Nanobody variants against a Trichoplax calponin-homology domain

The nanobody covered a surface of helices and adjoining loops on a calponin-homology (CH) domain-containing protein from Trichoplax, where exposed hydrophobic side chains lay among polar and charged ones. All structures and binding outcomes here were computed by prediction, and none was measured experimentally.

Target sequence: MADIAPGYWLSPPKTYSSRDKRDLGKEMKVLHWISAIIGRSLGDDNAPAKLRDGIALCELINQLQPGSVSSITRSRSSFGKIQNISKFLKAAELYGVNKEDLFLPSTLYDGHHMVEVINAIESLALRVSHML

Starting nanobody: QVQLVESGGGLVQAGGSLRLSCAASRSISSIDFFGWYRQAPGKQRELVADIDRDGSTDYADSVKGRFTIARDNAKNTAYLQMNSLKPEDTAVYYCNALKYRSIYLDLWGQGTQVTVSS

Computed backbone of the complex, before any changes:
């Protein structure tokens, strides 16, 4: 009759829990990893703002596999920023990140569901670790 | 397969005008952004102009005041009006379209040649 504690069985479904479960420690770790690869500091915090224009992410994937993004747009328009994010996502999939682990450009650009963004970058980092 | 089709390119004298069009090869749901890129021989592709769903525009400094981007949302078509053309505007012009909520709806045209003679 009795379940184990109700909270234990109610581990949230992905669709409802992901929005507010930011892990700032993981975000800092990810920013540090990206910073090390691209050779410039993104700092320790505020990953949504630091990654929003897609430039650091495009630089990251180009360091991992040169030529992955042929041009990075430095326009201040939302089009250019969203284009950079889209270029990164396509390149990450080609590098080996599973499609289900990717996020939509709007997820990062609007700063919603940063857990999805961080998970995608961690999936990319795992692919680097298993590069054969 | 959906593709963008550019038209309106050609040869024009310096100071002249051209109007480029960009349309989806078949009907698709609304496009969030249209952008025009150009690529001259030996140079990287550069963003020239873009327009969002609400009609907000942005331009590269090199074309500001001479080029105008517009869109027809009902037809999923974008236009680039190019006035006061210069020889340095000579390039292949590419249309690009994005839907905000998809990484796989990043459509590109085949390009249309614009040649500006002095």
């Amino acid at each position: 009759m009795a379940d184990i504690a109700p909270g234990y069985w109610l581990s949230p479904p992905k669709t409802y829990s992901s929005r507010d479960k930011r892990d700032l420690g993981k975000e800092m770790k990810v920013l540090h990893w990206i910073s090390a690869i691209i050779g410039r500091s993104l700092g320790d915090d505020n990953a949504p703002a630091k990654l929003r224009d897609g430039i650091a992410l495009c630089e990251l994937i180009n360091q991992l596999q040169p030529g992955s993004v042929s041009s990075i747009t430095r326009s201040r328009s939302s089009f250019g920023k969203i284009q950079n994010i889209s270029k990164f996502l396509k390149a990450a999939e080609l590098y080996g990140v599973n499609k289900e682990d990717l996020f939509l450009p709007s997820t990062l650009y609007d700063g919603h569901h940063m857990v999805e963004v961080i998970n995608a970058i961690e999936s990319l980092a795992l692919r680097v670790s298993h590069m054969l | 397969q959906v593709q963008l089709v550019e038209s309106g390119g050609g040869l024009v004298q310096a100071g002249g005008s051209l109007r480029l069009s960009c349309a989806a090869s078949r009907s698709i749901s609304s496009i969030d952004f249209f952008g025009w890129y150009r690529q001259a021989p030996g140079k990287q592709r550069e963003l020239v102009a873009d327009i969002d769903r609400d009609g907000s525009t942005d331009y590269a400094d090199s074309v500001k005041g001479r080029f105008t981007i517009a869109r027809d949302n009902a037809k999923n078509t974008a236009y680039l009006q190019m006035n006061s053309l210069k020889p340095e505007d000579t390039a292949v012009y590419y249309c690009n379209a994005l839907k905000y909520r998809s990484i796989y709806l990043d459509l590109w045209g085949q390009g249309t040649q614009v040649t500006v003679s002095s």

Numbering is sequential along each chain, not by an antibody scheme. At the start, binder residues F33, Y37, L47, D50, N96 and L98 surrounded target F79. CDR2 met target S77, while CDR3 stretched across target I82, Q83, K90, E93 and D110. Each variant was made from, and compared with, the best design so far.

1. N96S, in CDR3, ranked better and was kept. The asparagine had rested against target F79, whereas the serine hydrogen-bonded to target Q83. A small hydroxyl side chain probably suited this spot by reaching the glutamine without crowding the aromatic ring.

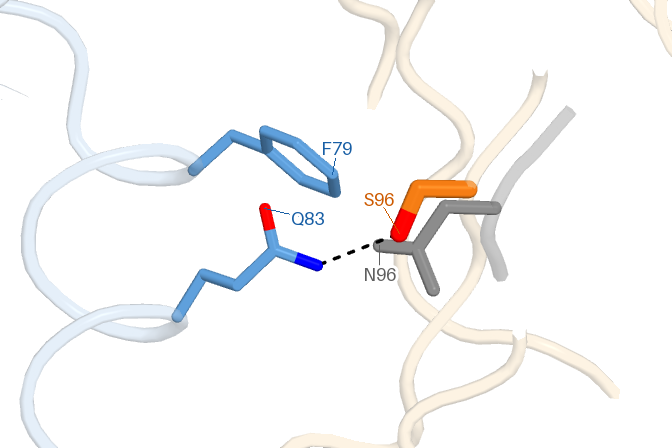
N96S beside target F79 and Q83, with the old side chain gray, the new one orange and target residues blue, as in all close-ups. The close-ups each come from a single predicted structure, whose polar contacts are dashed; only those that persist from model to model count as bonds in the text.

2. R101Q, also in CDR3, left the ranking about the same and was not kept. Arginine and glutamine both only grazed target L104 and S106, so the positive charge seemed to contribute little.

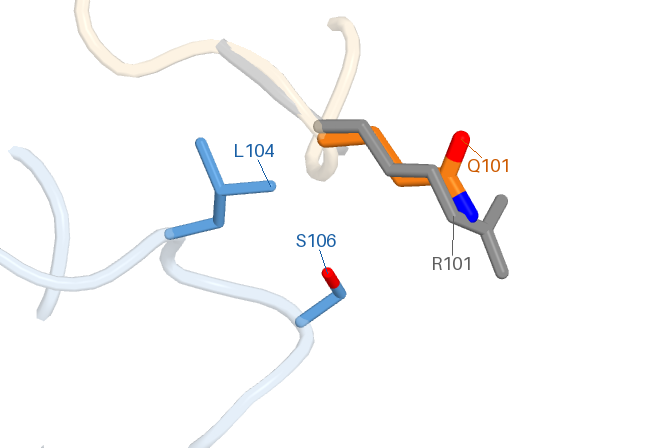
R101Q with target L104 and S106.

3. Predicted affinity increased with Y104W in CDR3, which was carried forward. The tyrosine had hydrogen-bonded to target E93 and lain against K99. The pose shifted, and the tryptophan settled among target W9, S86, L89, K90 and P105, with a hydrogen bond to S86. Backbone hydrogen bonds formed between binder residues 100 and 101 and target S106, and binder D106 bonded to target S86. Binder Y100 lost target D110, and binder L98 lost target Q83. The larger ring plausibly covered more hydrophobic surface, though the rearrangement may also have contributed.

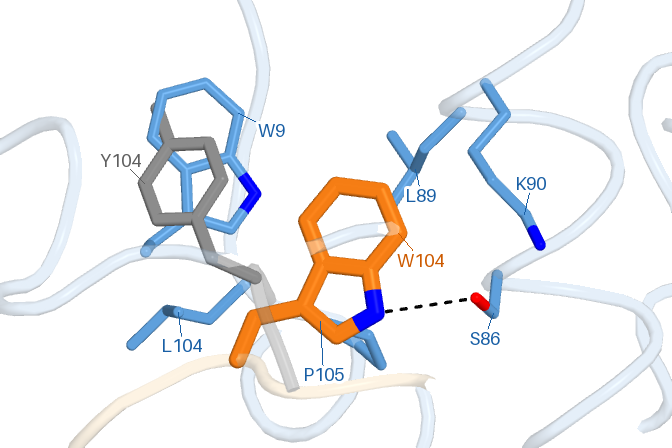
Y104W with target W9, S86, L89, K90, L104 and P105, the old binder laid onto the new pose.

4. D58E, in CDR2, ranked about level with the best design so far, so aspartate stayed. The aspartate had leaned on target S77, and the longer glutamate formed a salt bridge with target R76 instead. An attractive new contact thus brought no clear gain, perhaps because exposed ion pairs compete with water.

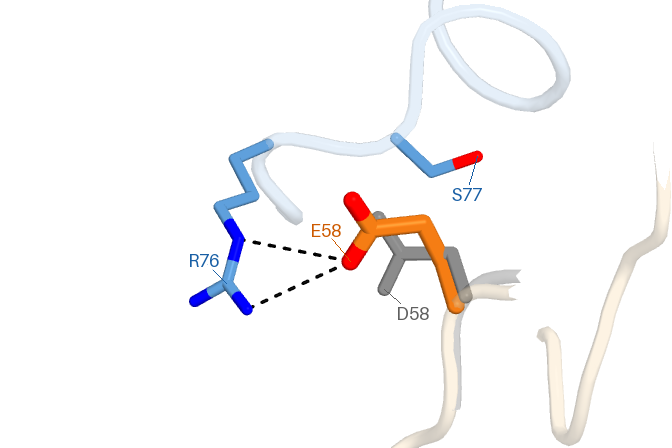
D58E with target R76 and S77.

5. The CDR3 edit D106E ranked better and joined the design. Glutamate preserved the hydrogen bonds to target Q83 and S86 and the salt bridge with K90, but not the backbone bond to target G7. Binder L98 regained target Q83, binder Y100 regained its bond to target D110, and binder Q44 bonded to the backbone of target S70. The backbone-mediated bonds to target S106 disappeared, as did the bond from binder W104 to target S86. The extra methylene may have let the acid hold its partners while the loop settled more favorably.

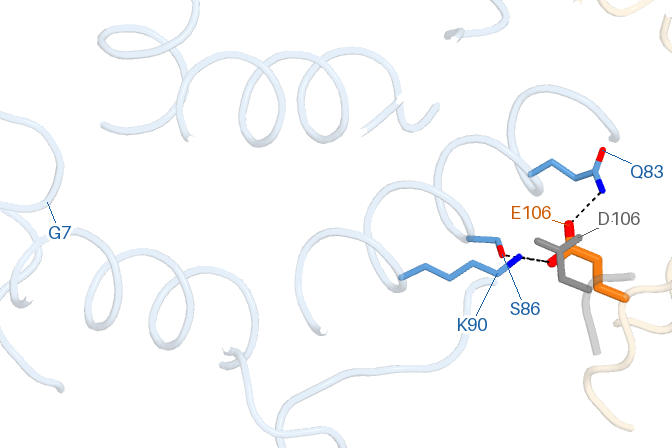
D106E with target G7, Q83, S86 and K90.

6. With D50E in CDR2, predicted affinity decreased sharply, and the edit was dropped. The aspartate had hydrogen-bonded to target S77 while lying against F79. The variant could not be placed on the target with confidence. Since the charge was unchanged, the added length was the likely problem.

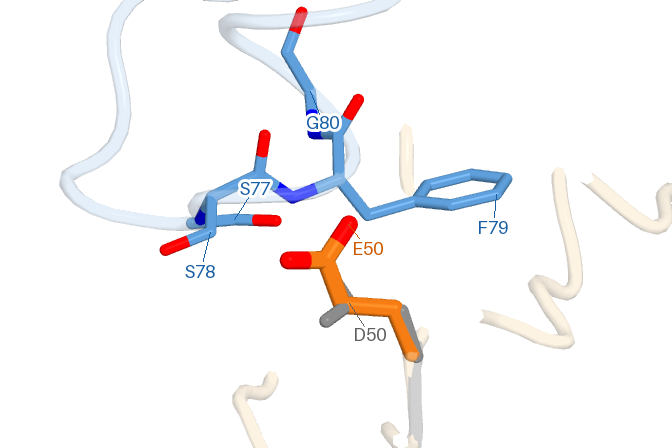
D50E with target S77, S78, F79 and G80, the variant laid onto the earlier pose.

7. L98N, in CDR3, ranked far worse and was discarded. Leucine had nestled against target F79, I82 and Q83, and asparagine yielded no reliable binding arrangement. A polar amide was probably a poor substitute on this largely hydrophobic patch, despite its similar size.

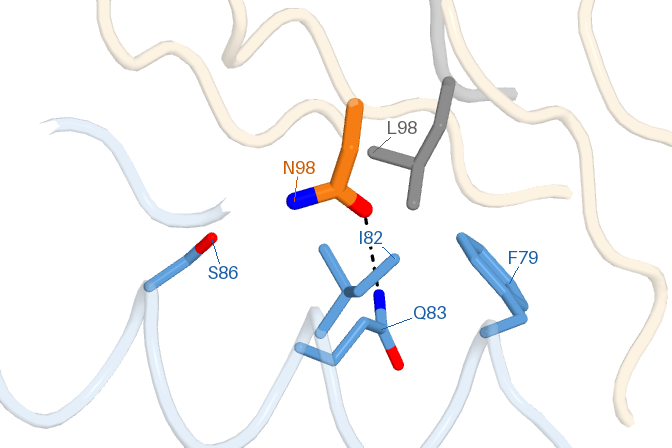
L98N with target F79, I82, Q83 and S86.

8. E106Y caused a large decrease in predicted affinity, so glutamate remained. Tyrosine lay against target Q83 and S86 but formed neither the hydrogen bonds to them nor the salt bridge with K90. Binder R45, L98 and W104 also lost contacts with target S71, Q83 and I82, respectively. This polar cluster appeared to need a carboxylate, which both aspartate and glutamate had supplied.

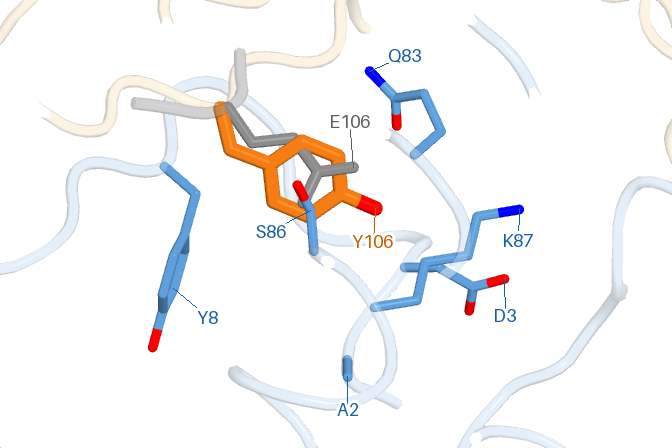
E106Y with target A2, D3, Y8, Q83, S86 and K87, the old binder laid onto the new pose.

9. S96T ranked much worse, and serine was retained. Like the original asparagine, threonine touched target F79 and did not hydrogen-bond to Q83. Binder Y100 also stopped packing against target D110. The added methyl group may have kept the hydroxyl from facing the glutamine.

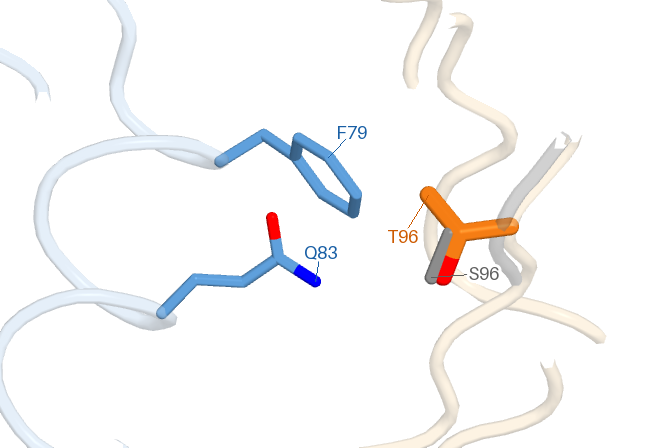
S96T with target F79 and Q83, the old binder laid onto the new pose.

10. Predicted affinity fell steeply for G35Y in CDR1, which was rejected. Glycine had only brushed target F79, and with tyrosine the modelled complex became uncertain. The absence of a side chain probably left room that the target's ring needed.

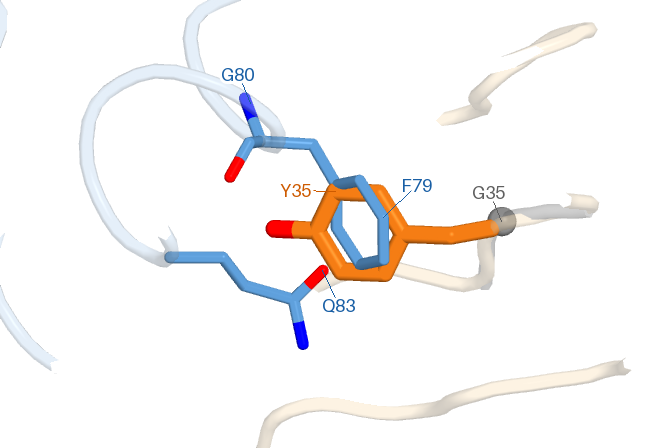
G35Y with target F79, G80 and Q83, the variant laid onto the earlier pose.

11. L98G ranked far below the best design so far and was set aside. It removed the side chain that had met target F79, I82 and Q83, and no dependable pose emerged. Lost hydrophobic packing was a likely cause, possibly along with a more flexible CDR3.

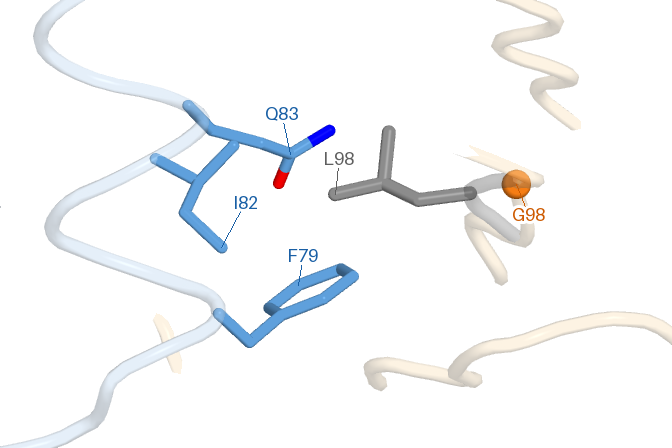
L98G with target F79, I82 and Q83, the variant laid onto the earlier pose.

12. L98I made little difference to the ranking, and leucine stayed. Isoleucine held target F79 and Q83 but lost I82, while binder W104 gained packing and a backbone hydrogen bond with target L10. Position 98 seemed to tolerate a different shape as long as it kept its hydrophobic bulk.

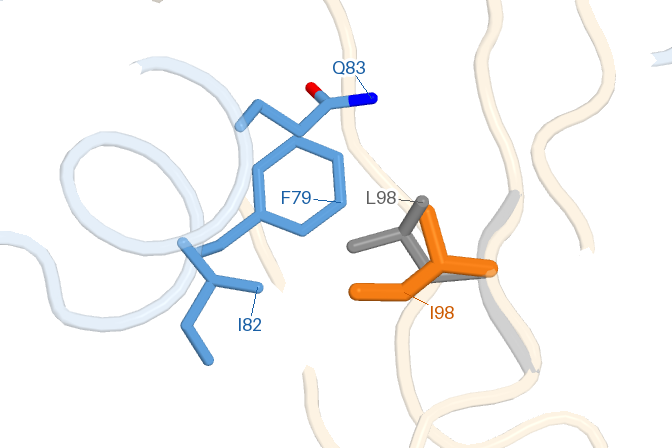
L98I with target F79, I82 and Q83, the old binder laid onto the new pose.

13. D58L ranked far worse and was not adopted. In the best design so far, the aspartate formed a salt bridge with target R76 and rested on S77. Leucine gave no trustworthy placement. Because glutamate had been tolerated, the acidic group probably mattered more than its exact reach.

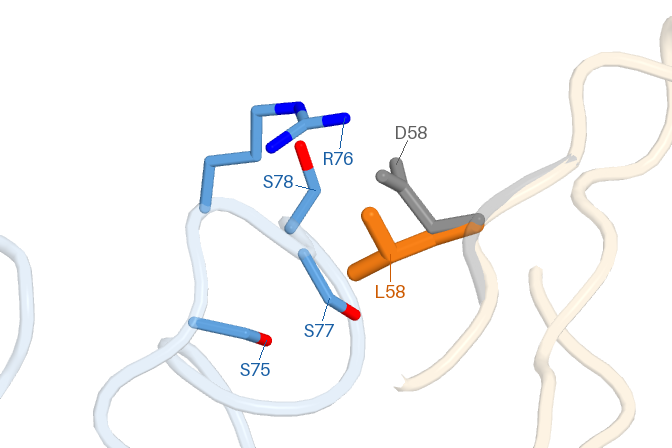
D58L with target S75, R76, S77 and S78, the variant laid onto the earlier pose.

14. I103S, in CDR3, increased predicted affinity and was carried forward. The isoleucine had touched target L89 and L102 at the start, but by now it had no lasting contact, and neither did the serine. The only other contact change was that binder F33 left target S78. The contacts did not explain the gain.

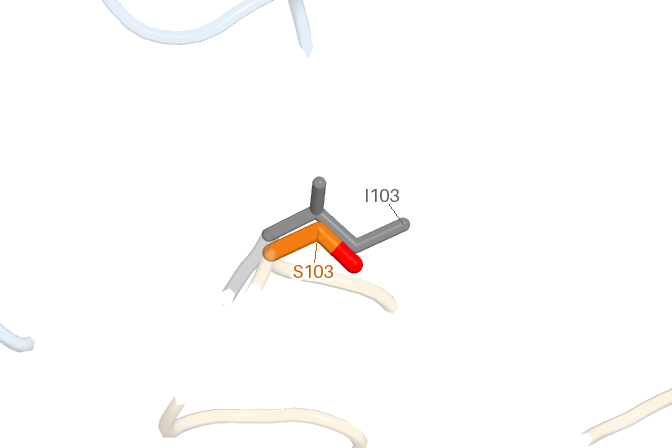
I103S, the old binder laid onto the new pose, with no target residue close enough to be drawn.

15. W104V ranked much worse, so tryptophan was kept. Its ring had spanned target L10, I82, S86, L104 and P105, of which valine reached only P105. Binder E106 lost its bond to target S86, and binder L47 lost target T73. New contacts from binder F33, Y100 and R101 did not compensate. Valine was presumably too small to cover this patch.

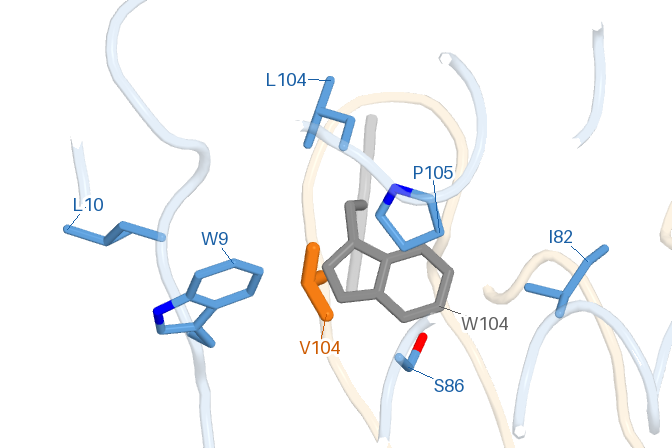
W104V with target W9, L10, I82, S86, L104 and P105.

16. L98G, now on the design carrying S103, again decreased predicted affinity greatly and was dropped. Glycine made no stable contact where leucine had met target F79, I82 and Q83. Binder Y100 gave up target D110 and its packing on S106, gaining contacts with target Q83 and P105 and a backbone bond to S106. These apparently could not replace the missing leucine.

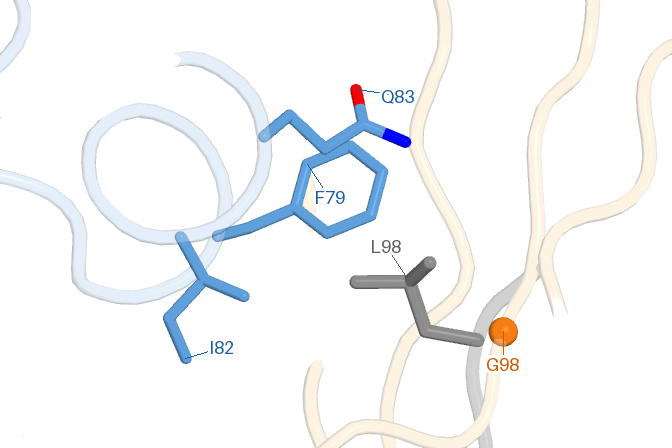
L98G with target F79, I82 and Q83.

17. For F34W in CDR1, the ranking was essentially unchanged, and the edit was not kept. Either ring had only marginal contact with target F79, suggesting that this side chain contributed little to the interface.

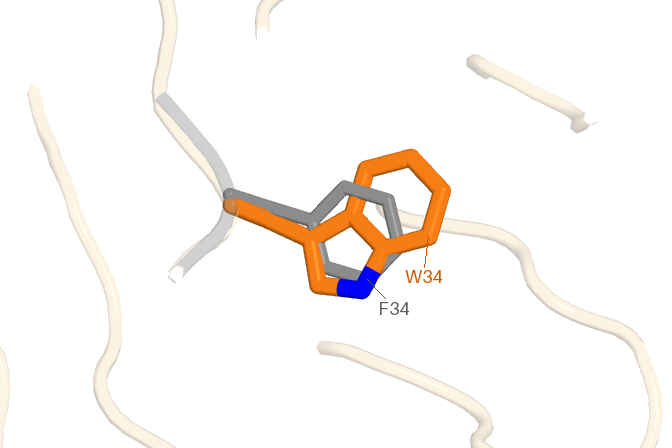
F34W, with no target residue close enough to be drawn.

The best design overall carried N96S, I103S, Y104W and D106E, all in CDR3. It ranked far better than the start, and its interface was predicted with confidence.

Final nanobody: QVQLVESGGGLVQAGGSLRLSCAASRSISSIDFFGWYRQAPGKQRELVADIDRDGSTDYADSVKGRFTIARDNAKNTAYLQMNSLKPEDTAVYYCSALKYRSSWLELWGQGTQVTVSS

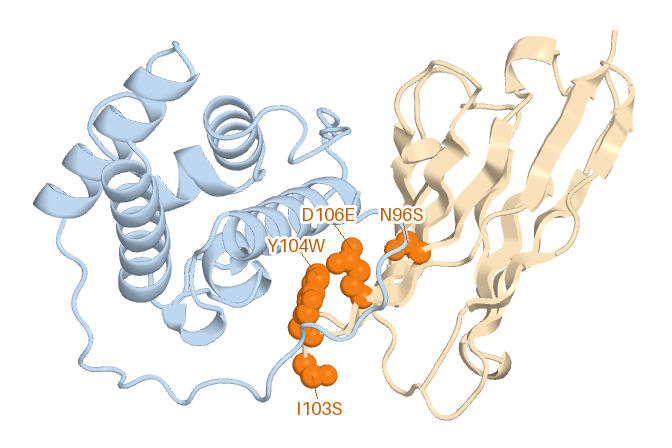
The whole final complex, with the target pale blue, the binder pale orange and side chains that differ from the start as orange spheres.

The predictions favored a close-fitting enclosure for target F79, built from binder F33, Y37, L47, D50 and L98. Position 98 needed a hydrophobe such as leucine or isoleucine, and position 104 did best with tryptophan, spread over the patch around target L10, I82 and P105. Binder Y100 extended the interface to target S106 and D110, although it was never varied.

Around this core, the predictions preferred serine at binder position 96 for target Q83, and glutamate at 106 for target Q83, S86 and K90. They also favored the short aspartate at 50 for target S77, and either acid at 58 near target R76. Serine was preferred at 103 for unclear reasons, while the edits at 34 and 101 mattered little. The predictions argued against added bulk at 35, 50 or 96, glycine or asparagine at 98, a small side chain at 104, and swapping the acids at 58 or 106 for leucine or tyrosine, respectively.